# Substitutions at a nanobody interface with an Rrf2 family regulator

The binder, a nanobody, covers a patch of helices, strands and loops on an Rrf2 family transcriptional regulator from a Saprospiraceae bacterium. The patch mixes exposed hydrophobic side chains with lysines and acidic residues. Every structure here is computed, and every binding outcome comes from a prediction rather than a measurement.

Target sequence: MIFLSFYHFSINIFILLLHMLSKTSKYGLKATTHMVSHHEAGKLFKVEELSTELQIPKHFLAKVMLDLTKKGILSSVKGPRGGFYFSDIQLEFTPADVIFALENDDFLRTCIMEIRPCDLQKTCPFHNKYSVIKQEIISGLQCNTFRDLISTS

Starting binder: QVQLVESGGGLVQAGGSLRLSCAASGFTADISAMHWYRQAPGKEREWVAAIYVFNGTTHYADSVKGRFTISRDNAKNTVYLQMNSLKPEDTAVYYCNVTTYSDDTPTEEYWGQGTQVTVSS

Co-folded model of the target and the binder:
């Protein structure tokens, strides 16, 4: 009985975590993590190569990479020898920063019940507990900068 | 056309405070990030702090963490550097730097002319 309740609760929490992130955010994390894993001074990453390696549709990945560049998380070089890269300063970003850039402003405020933003606490009975769970997930994604991840990869 | 105008530099005693400002104007592309750099005489220019426009995320060099605060005026394209607990090693020319993005242009950087900060012992 207790084991079944724990297993069912774990499955529900996992499903909720999957709904926290859009496909855009998941692909953004996948692309930036790949770039970190293969980081070399002066190396540029082309959308075609990332698309093939990560099995992400090229047009969708291109939009994600450009959005991250517009927001200053990535940099780009134009032309046939161009591509995307992290500048030295941009390596101070964390995986959580990628999520915040690609999600709406309401990411942390989204109610687990999907009724309304959790900043309206009187209308969301799970706000306090859900806020703690969200913050723990975000804290885990904020623990390391991309620079830190390069040194462990 | 594009202008970055730093102000607020000067002479201050160790332990004192200064607030630098950088007013950004003339940009046609979207500003993605605003930065402060500094260069002491005879040394390489070093990054000090960054603020990112999309959500106000800030980053600091280890040498200034806890003493300096970067901020941006929501109503203006103006970035500030509040410098507290100043030390003689903070003496440098401080430069404003802005990065931009547009659909047809790669990442571009723009630099101000700098403002002198001198911290006396």
């Amino acid at each position: 009985m207790i084991f079944l309740s724990f297993y069912h609760f774990s499955i529900n929490i996992f499903i909720l975590l999957l709904h926290m992130l859009s496909k855009t955010s998941k692909y953004g994390l996948k692309a930036t993590t790949h770039m970190v894993s293969h980081h070399e001074a002066g190396k540029l990453f082309k959308v075609e190569e990332l698309s093939t390696e990560l099995q992400i549709p090229k047009h969708f990945l291109a939009k994600v990479m450009l959005d991250l560049t517009k927001k200053g998380i990535l940099s780009s070089v134009k032309g046939p020898r161009g591509g995307f890269y992290f500048s030295d300063i941009q390596l101070e970003f964390t995986p959580a920063d990628v999520i915040f850039a690609l999600e709406n402003d309401d990411f942390l405020r989204t109610c687990i019940m999907e009724i309304r933003p959790c900043d309206l606490q009187k209308t969301c009975p799970f706000h306090n507990k859900y806020s703690v769970i969200k913050q723990e997930i975000i804290s885990g994604l904020q623990c390391n900068t991309f620079r830190d991840l390069i040194s462990t990869s | 056309q594009v202008q970055l105008v730093e102000s607020g530099g000067g002479l201050v005693q160790a332990g004192g405070s200064l607030r630098l400002s950088c007013a950004a104007s003339g940009f046609t592309a979207d500003i993605s990030a605003m930065h402060w750099y500094r260069q002491a005489p005879g040394k390489e220019r070093e990054w000090v702090a960054a603020i990112y426009v999309f959500n106000g995320t800030t980053h600091y060099a280890d040498s200034v963490k806890g003493r300096f605060t970067i901020s941006r005026d929501n109503a203006k394209n103006t970035v500030y550097l509040q410098m507290n607990s100043l030390k003689p090693e903070d003496t440098a020319v401080y430069y404003c730097n802005v990065t931009t993005y547009s659909d047809d242009t790669p990442t571009e950087e723009y630099w101000g002319q700098g403002t002198q900060v001198t911290v006396s012992s």

Numbering runs sequentially along each chain, without an antibody scheme. Initially, binder H35 in CDR1 and framework residues Y37 and W47 gather around target I89. CDR2 covers target K71 to I73, E92, F93 and A101, while CDR3 meets L66, T69, K70 and S76 to K78.

## CDR2 and CDR3 on the target's loops, strand and helices

Round 1 tests Y52L/T107P. Binder Y52 rests against target G72 and F93, and T107 hydrogen-bonds to the backbone of target S76. As a result of the pair, predicted affinity increases, and this design becomes the running best.

L52 keeps the F93 contact, while P107 only grazes S76. Binder A50 now meets target F93, F54 reaches F100, and H59 trades its E92 contact for a hydrogen bond to D97. Binder Y101 loses target L66, and D104 loses its backbone bond to K78. The smaller leucine may let CDR2 settle closer, although neither substitution is tested alone.

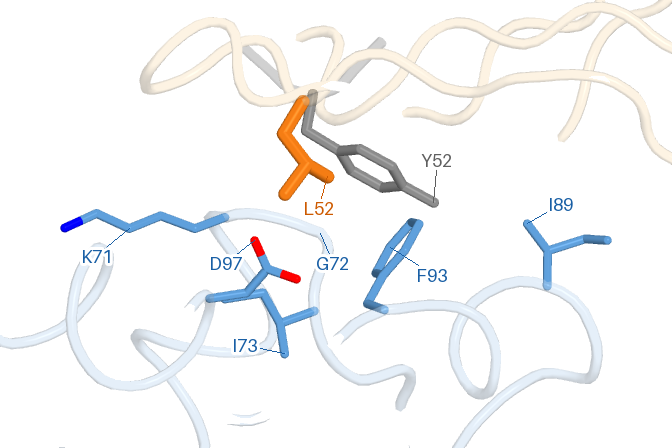
Y52L near target G72, F93 and D97, with the old side chain gray, the new one orange and target residues blue. Each close-up shows one of several predicted models, with close polar atoms joined by dashes; a bond that most other predictions lack is treated as absent in the text.

Round 2 tests F54S/Y101F. Binder F54 lies against target K71, F100 and A101, and binder Y101 against target T69 and K70. Per the model, the pair probably impairs recognition of the target severely, and it is dropped. The variant cannot be placed reliably. Serine gives up a hydrophobic ring and phenylalanine a hydroxyl, and either loss could matter.

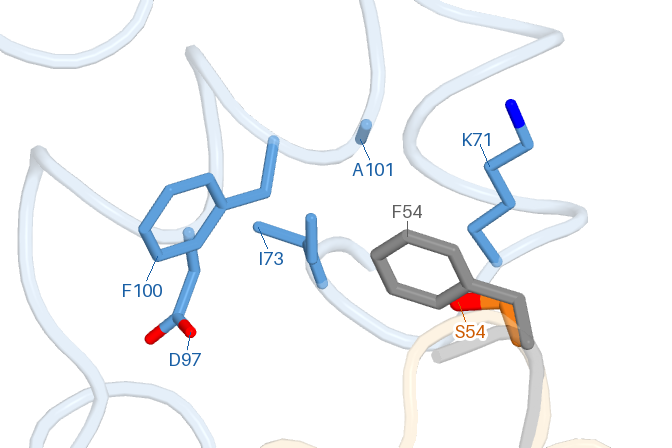
F54S laid onto the earlier design's pose, near target K71, F100 and A101.

Round 3 assesses N55V/Y101E, where binder N55 brushes target F100 and Y101 contacts T69 and K70. The variant is predicted to underperform the running best by a wide margin. Its binding position is uncertain. Glutamate might seem suited to the nearby lysines, but charge may be a poor replacement for a ring's broad surface.

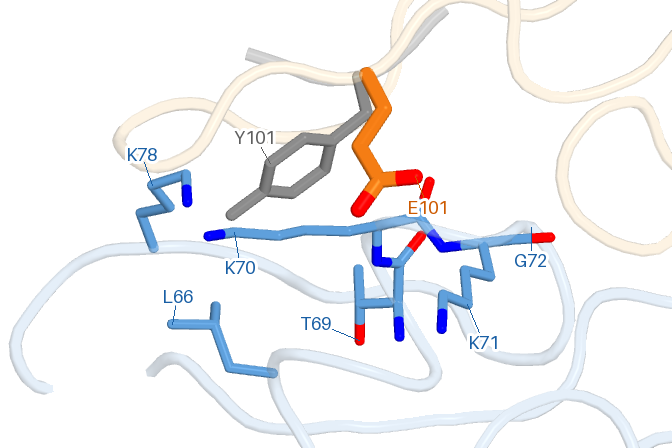
Y101E laid onto the earlier design's pose, near target T69, K70 and K78.

Round 4 introduces Y101I/D103I, replacing the same tyrosine and an aspartate whose backbone hydrogen-bonds to target K78. Applied to this binder, the pair yields a far looser predicted binder. No dependable complex emerges. Hydrophobicity alone may be insufficient at position 101, or removing a negative charge near K78 may be costly.

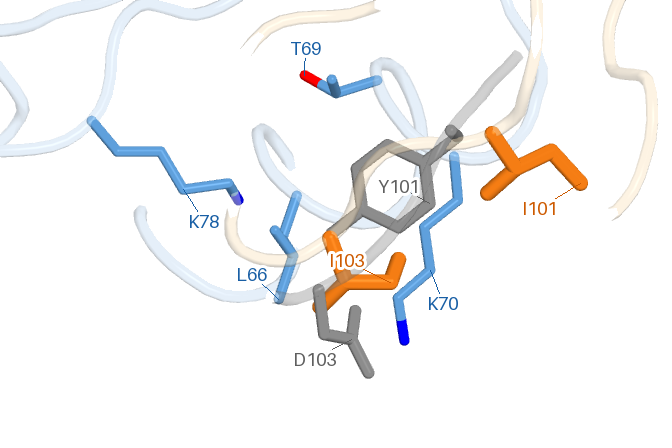
Y101I/D103I overlaid on the earlier pose, with target L66, T69, K70 and K78.

Round 5, L52V/Y101D, shortens the binder side chains that meet target F93 and the T69 and K70 pair, respectively. The predicted effect on binding, judged against the running best, is a large reduction. The contacts cannot be assigned with confidence, but both replacements plausibly fall short of the surfaces their predecessors cover.

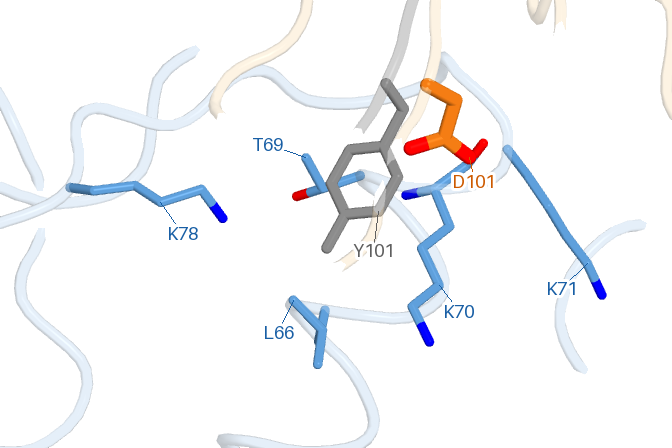
Y101D overlaid on the earlier pose, with target L66, T69 and K70.

Round 6 tests A50G/L52P/T105N. Binder A50 and L52 both contact target F93, and T105 skims K78. The computed result is a steep regression from the running best. The model finds no reliable placement. Glycine and proline may thin the cover over F93 and disturb the CDR2 backbone.

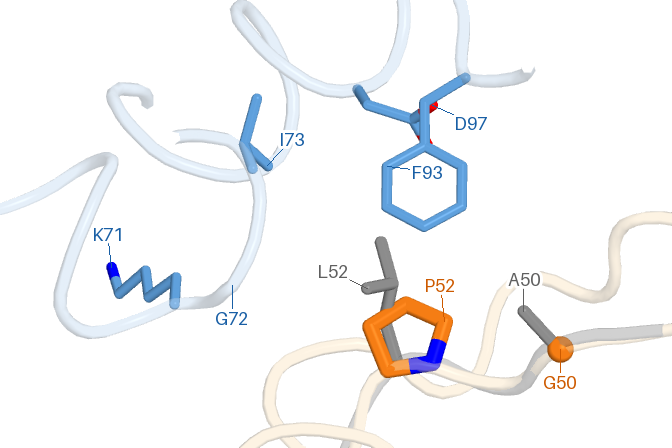
A50G/L52P overlaid on the earlier pose, with target G72, I73 and F93.

Round 7 makes Y101A/S102G, at the binder tyrosine on target T69 and K70 and a serine lightly touching K78. As a result, predicted affinity decreases sharply. Binder A101 retains only K70, G102 makes no lasting contact, and framework Y37 loses target I89. A methyl group probably covers too little of the helix, and glycine may loosen the loop.

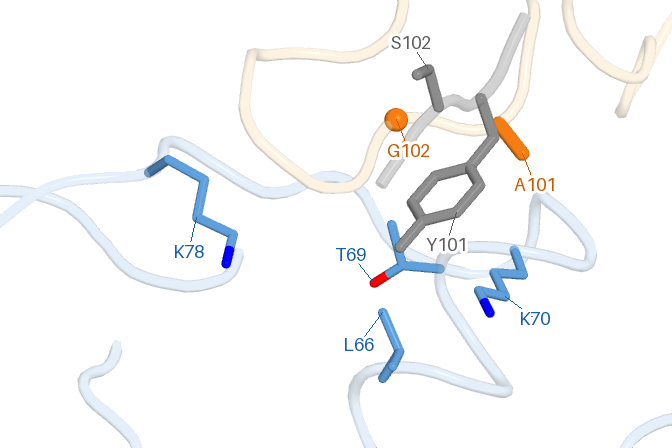
Y101A/S102G beside target L66, T69, K70 and K78.

## The surface from target I89 to A101

Round 8 tests H35M/H59T/D103E, still on the round 1 design. Binder H35 contacts target I89, H59 contacts F93 and hydrogen-bonds to D97, and the D103 backbone bonds to K78. Per the model, the set probably impairs recognition greatly.

M35 and E103 preserve their predecessors' contacts. T59 touches target E92 and F93 and bonds to the E92 backbone, but the D97 bond is gone. Binder L52 gains target G72, and T57 gains F93 as A50 loses it. The new contacts apparently fail to compensate, and the missing bond to D97 is one plausible cause.

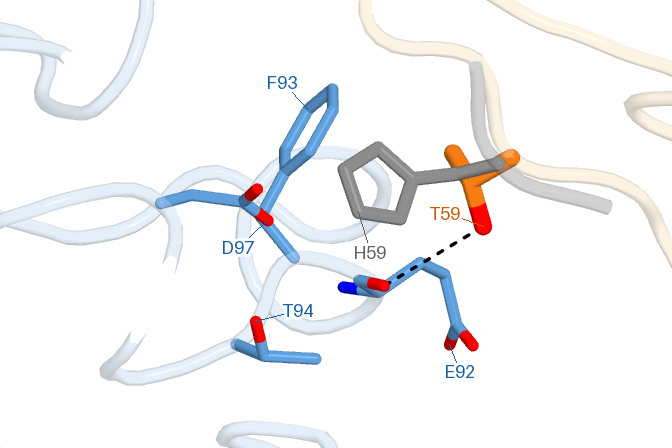
H59T beside target E92, F93, T94 and D97.

Round 9 assesses F54W/D103N, changing the binder ring that meets target K71, F100 and A101 and the aspartate beside K78. In the prediction, the variant greatly underperforms the running best. Its placement is unreliable. Tryptophan may be too bulky for this site, although the lost charge could also contribute.

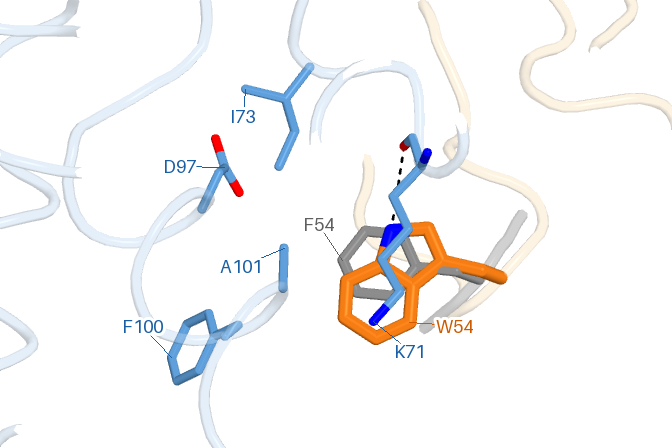
F54W beside target K71, I73, F100 and A101.

Round 10 introduces L52K/T57H/D103W. Binder L52 sits on target F93, T57 grazes D97 and F100, and D103 bonds through its backbone to K78. Together, the substitutions yield a much looser binder in the model. No trustworthy contacts are available, but a charged lysine against a hydrophobic ring is a likely liability.

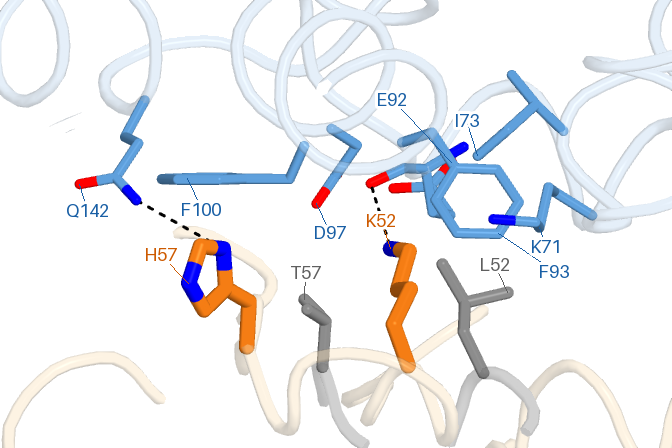
L52K/T57H beside target I73, F93, D97 and F100.

## CDR1 and CDR2 at the helical edges

Round 11 tests S32P/T57I. Binder S32 has only marginal contact with target K70, K71 and G72, as does T57 with D97 and F100. The predicted effect on binding is an improvement, and both substitutions join the running best.

P32 now sits against K70, K71 and G72, and I57 against F100. Proline may stiffen CDR1 while offering a nonpolar ring, and isoleucine suits an aromatic neighbor. Their separate contributions are unknown.

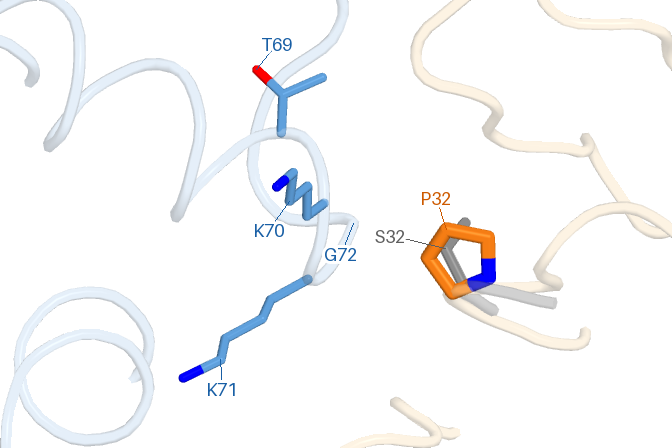
S32P beside target T69, K70, K71 and G72.

## CDR3 along the target strand, and its neighbors

Round 12 tests P106G/P107T/E109F. Binder P106 and E109 have no consistent target contact, and P107 brushes target S76. The computed result is an improvement on the running best, and all three are carried forward.

The restored T107 contacts target S75 and hydrogen-bonds to the S76 backbone, including a backbone-to-backbone bond. F109 meets S87, and G106 skims S76 and K78. Binder Y101 gains target L66 and a hydrogen bond to K78, L52 gains I73, and P32 loses K70. Proline lacks a backbone NH and restricts the chain, so removing both prolines may let CDR3 pair with the target strand.

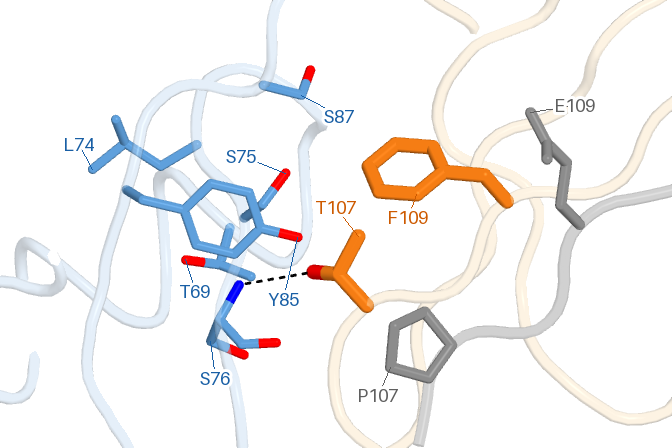
P107T/E109F beside target S75, S76, Y85 and S87.

Round 13 makes Y101R/D103S. Binder Y101 now spans target L66, T69, K70 and K78, bonding to the last, while D103 only brushes K70 and K78. With these substitutions, predicted affinity decreases greatly. The bound arrangement is unresolved. Adding a positive charge and removing a negative one beside target lysines is probably unfavorable.

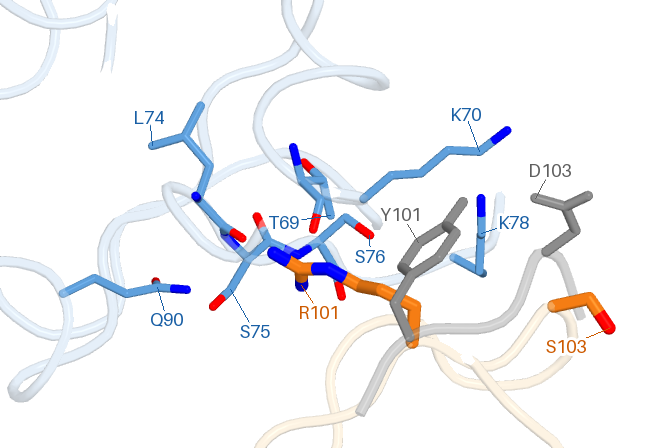
Y101R/D103S overlaid on the earlier pose, with target T69, K70 and K78.

Round 14 tests F54V/T107F. Binder F54 contacts target K71, F100 and A101, while T107 touches S75 and bonds to S76. Per the model, the pair probably impairs recognition severely. No convincing complex forms. Valine may underfill the F54 site, and phenylalanine at 107 lacks a hydroxyl and may crowd the strand.

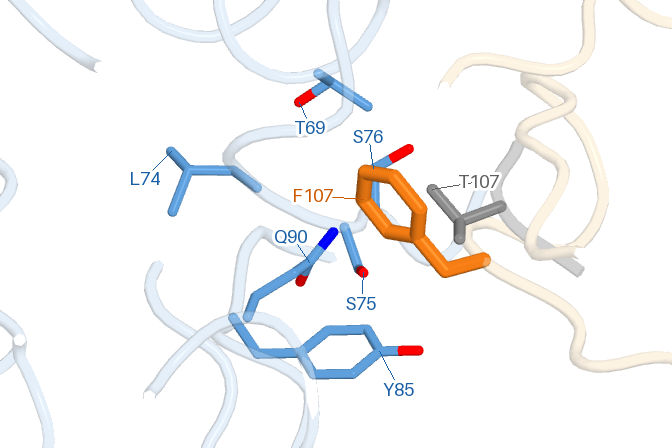
T107F overlaid on the earlier pose, with target L74, S75, S76 and Y85.

Round 15 assesses P32A/H59Y/Y101H. Binder P32 contacts target K71 and G72, H59 engages F93 and D97, and Y101 spans L66, T69, K70 and K78. The variant is predicted to underperform the running best and is set aside.

A32 makes only light contacts, while Y59 retains F93 and the D97 hydrogen bond. H101 keeps T69 and K70 but loses L66 and K78. Binder A50 also loses target F93, and L52 loses I73. Histidine's ring may partly replace tyrosine's without matching its reach.

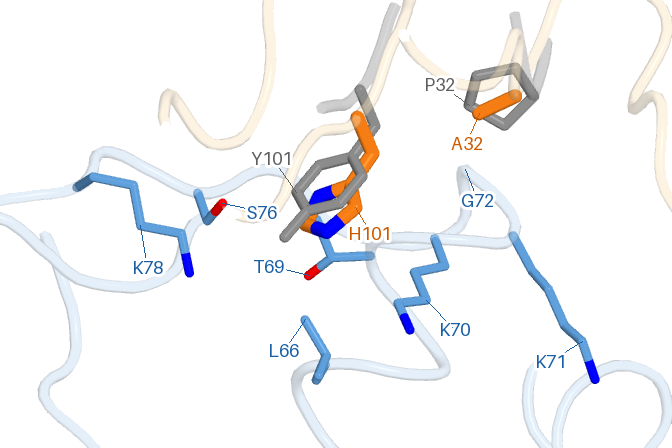
P32A/Y101H beside target L66, T69, K70, K71, G72 and K78.

Round 16 introduces N97F/T99P at binder positions with no persistent target contact. The pair yields a binder predicted to be about equivalent to the running best, which is retained. F97 just grazes target I89, and P99 still has no steady partner, consistent with both positions contributing little to the interface.

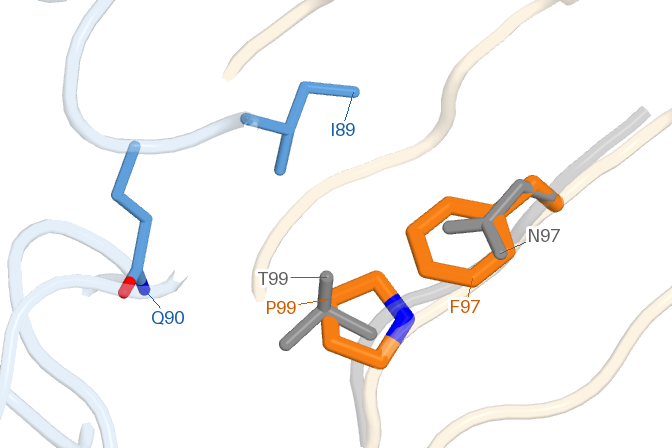
N97F/T99P beside target I89 and Q90.

## The whole interface

The best design overall comes from round 12 and is predicted to bind far better than the start. It carries S32P/Y52L/T57I/P106G/E109F, with position 107 back at its original threonine.

Final binder: QVQLVESGGGLVQAGGSLRLSCAASGFTADIPAMHWYRQAPGKEREWVAAILVFNGITHYADSVKGRFTISRDNAKNTVYLQMNSLKPEDTAVYYCNVTTYSDDTGTEFYWGQGTQVTVSS

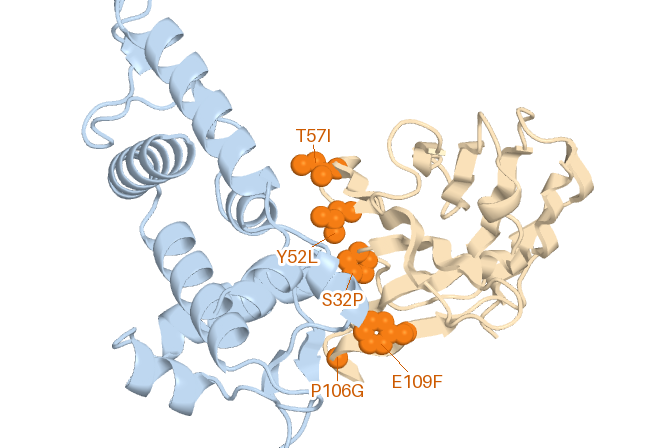
The final complex, with the target pale blue, the binder pale orange and side chains that differ from the start as orange spheres.

The predictions favor well-fitted nonpolar side chains over target F93 and F100: binder A50 and L52 on the first, and F54 and I57 on the second. Beside them, they favor a ring at binder position 59 that can hydrogen-bond to target D97, as histidine does. Binder P32 covers target K71 and G72, while H35 and W47 cover I89.

In CDR3, they favor tyrosine at 101, which lies along the target helix and bonds to K78. They also favor a flexible G106 beside a threonine at 107 that pairs with the target S76 backbone, with F109 resting on S87.

The predictions disfavor every tested design that replaces binder Y101 or F54, as well as those with valine, proline or lysine at 52, threonine at 59 or phenylalanine at 107. Designs replacing D103 also fare poorly, though always alongside a change to another contact residue. Because every round combines substitutions, these preferences for individual positions remain inferences.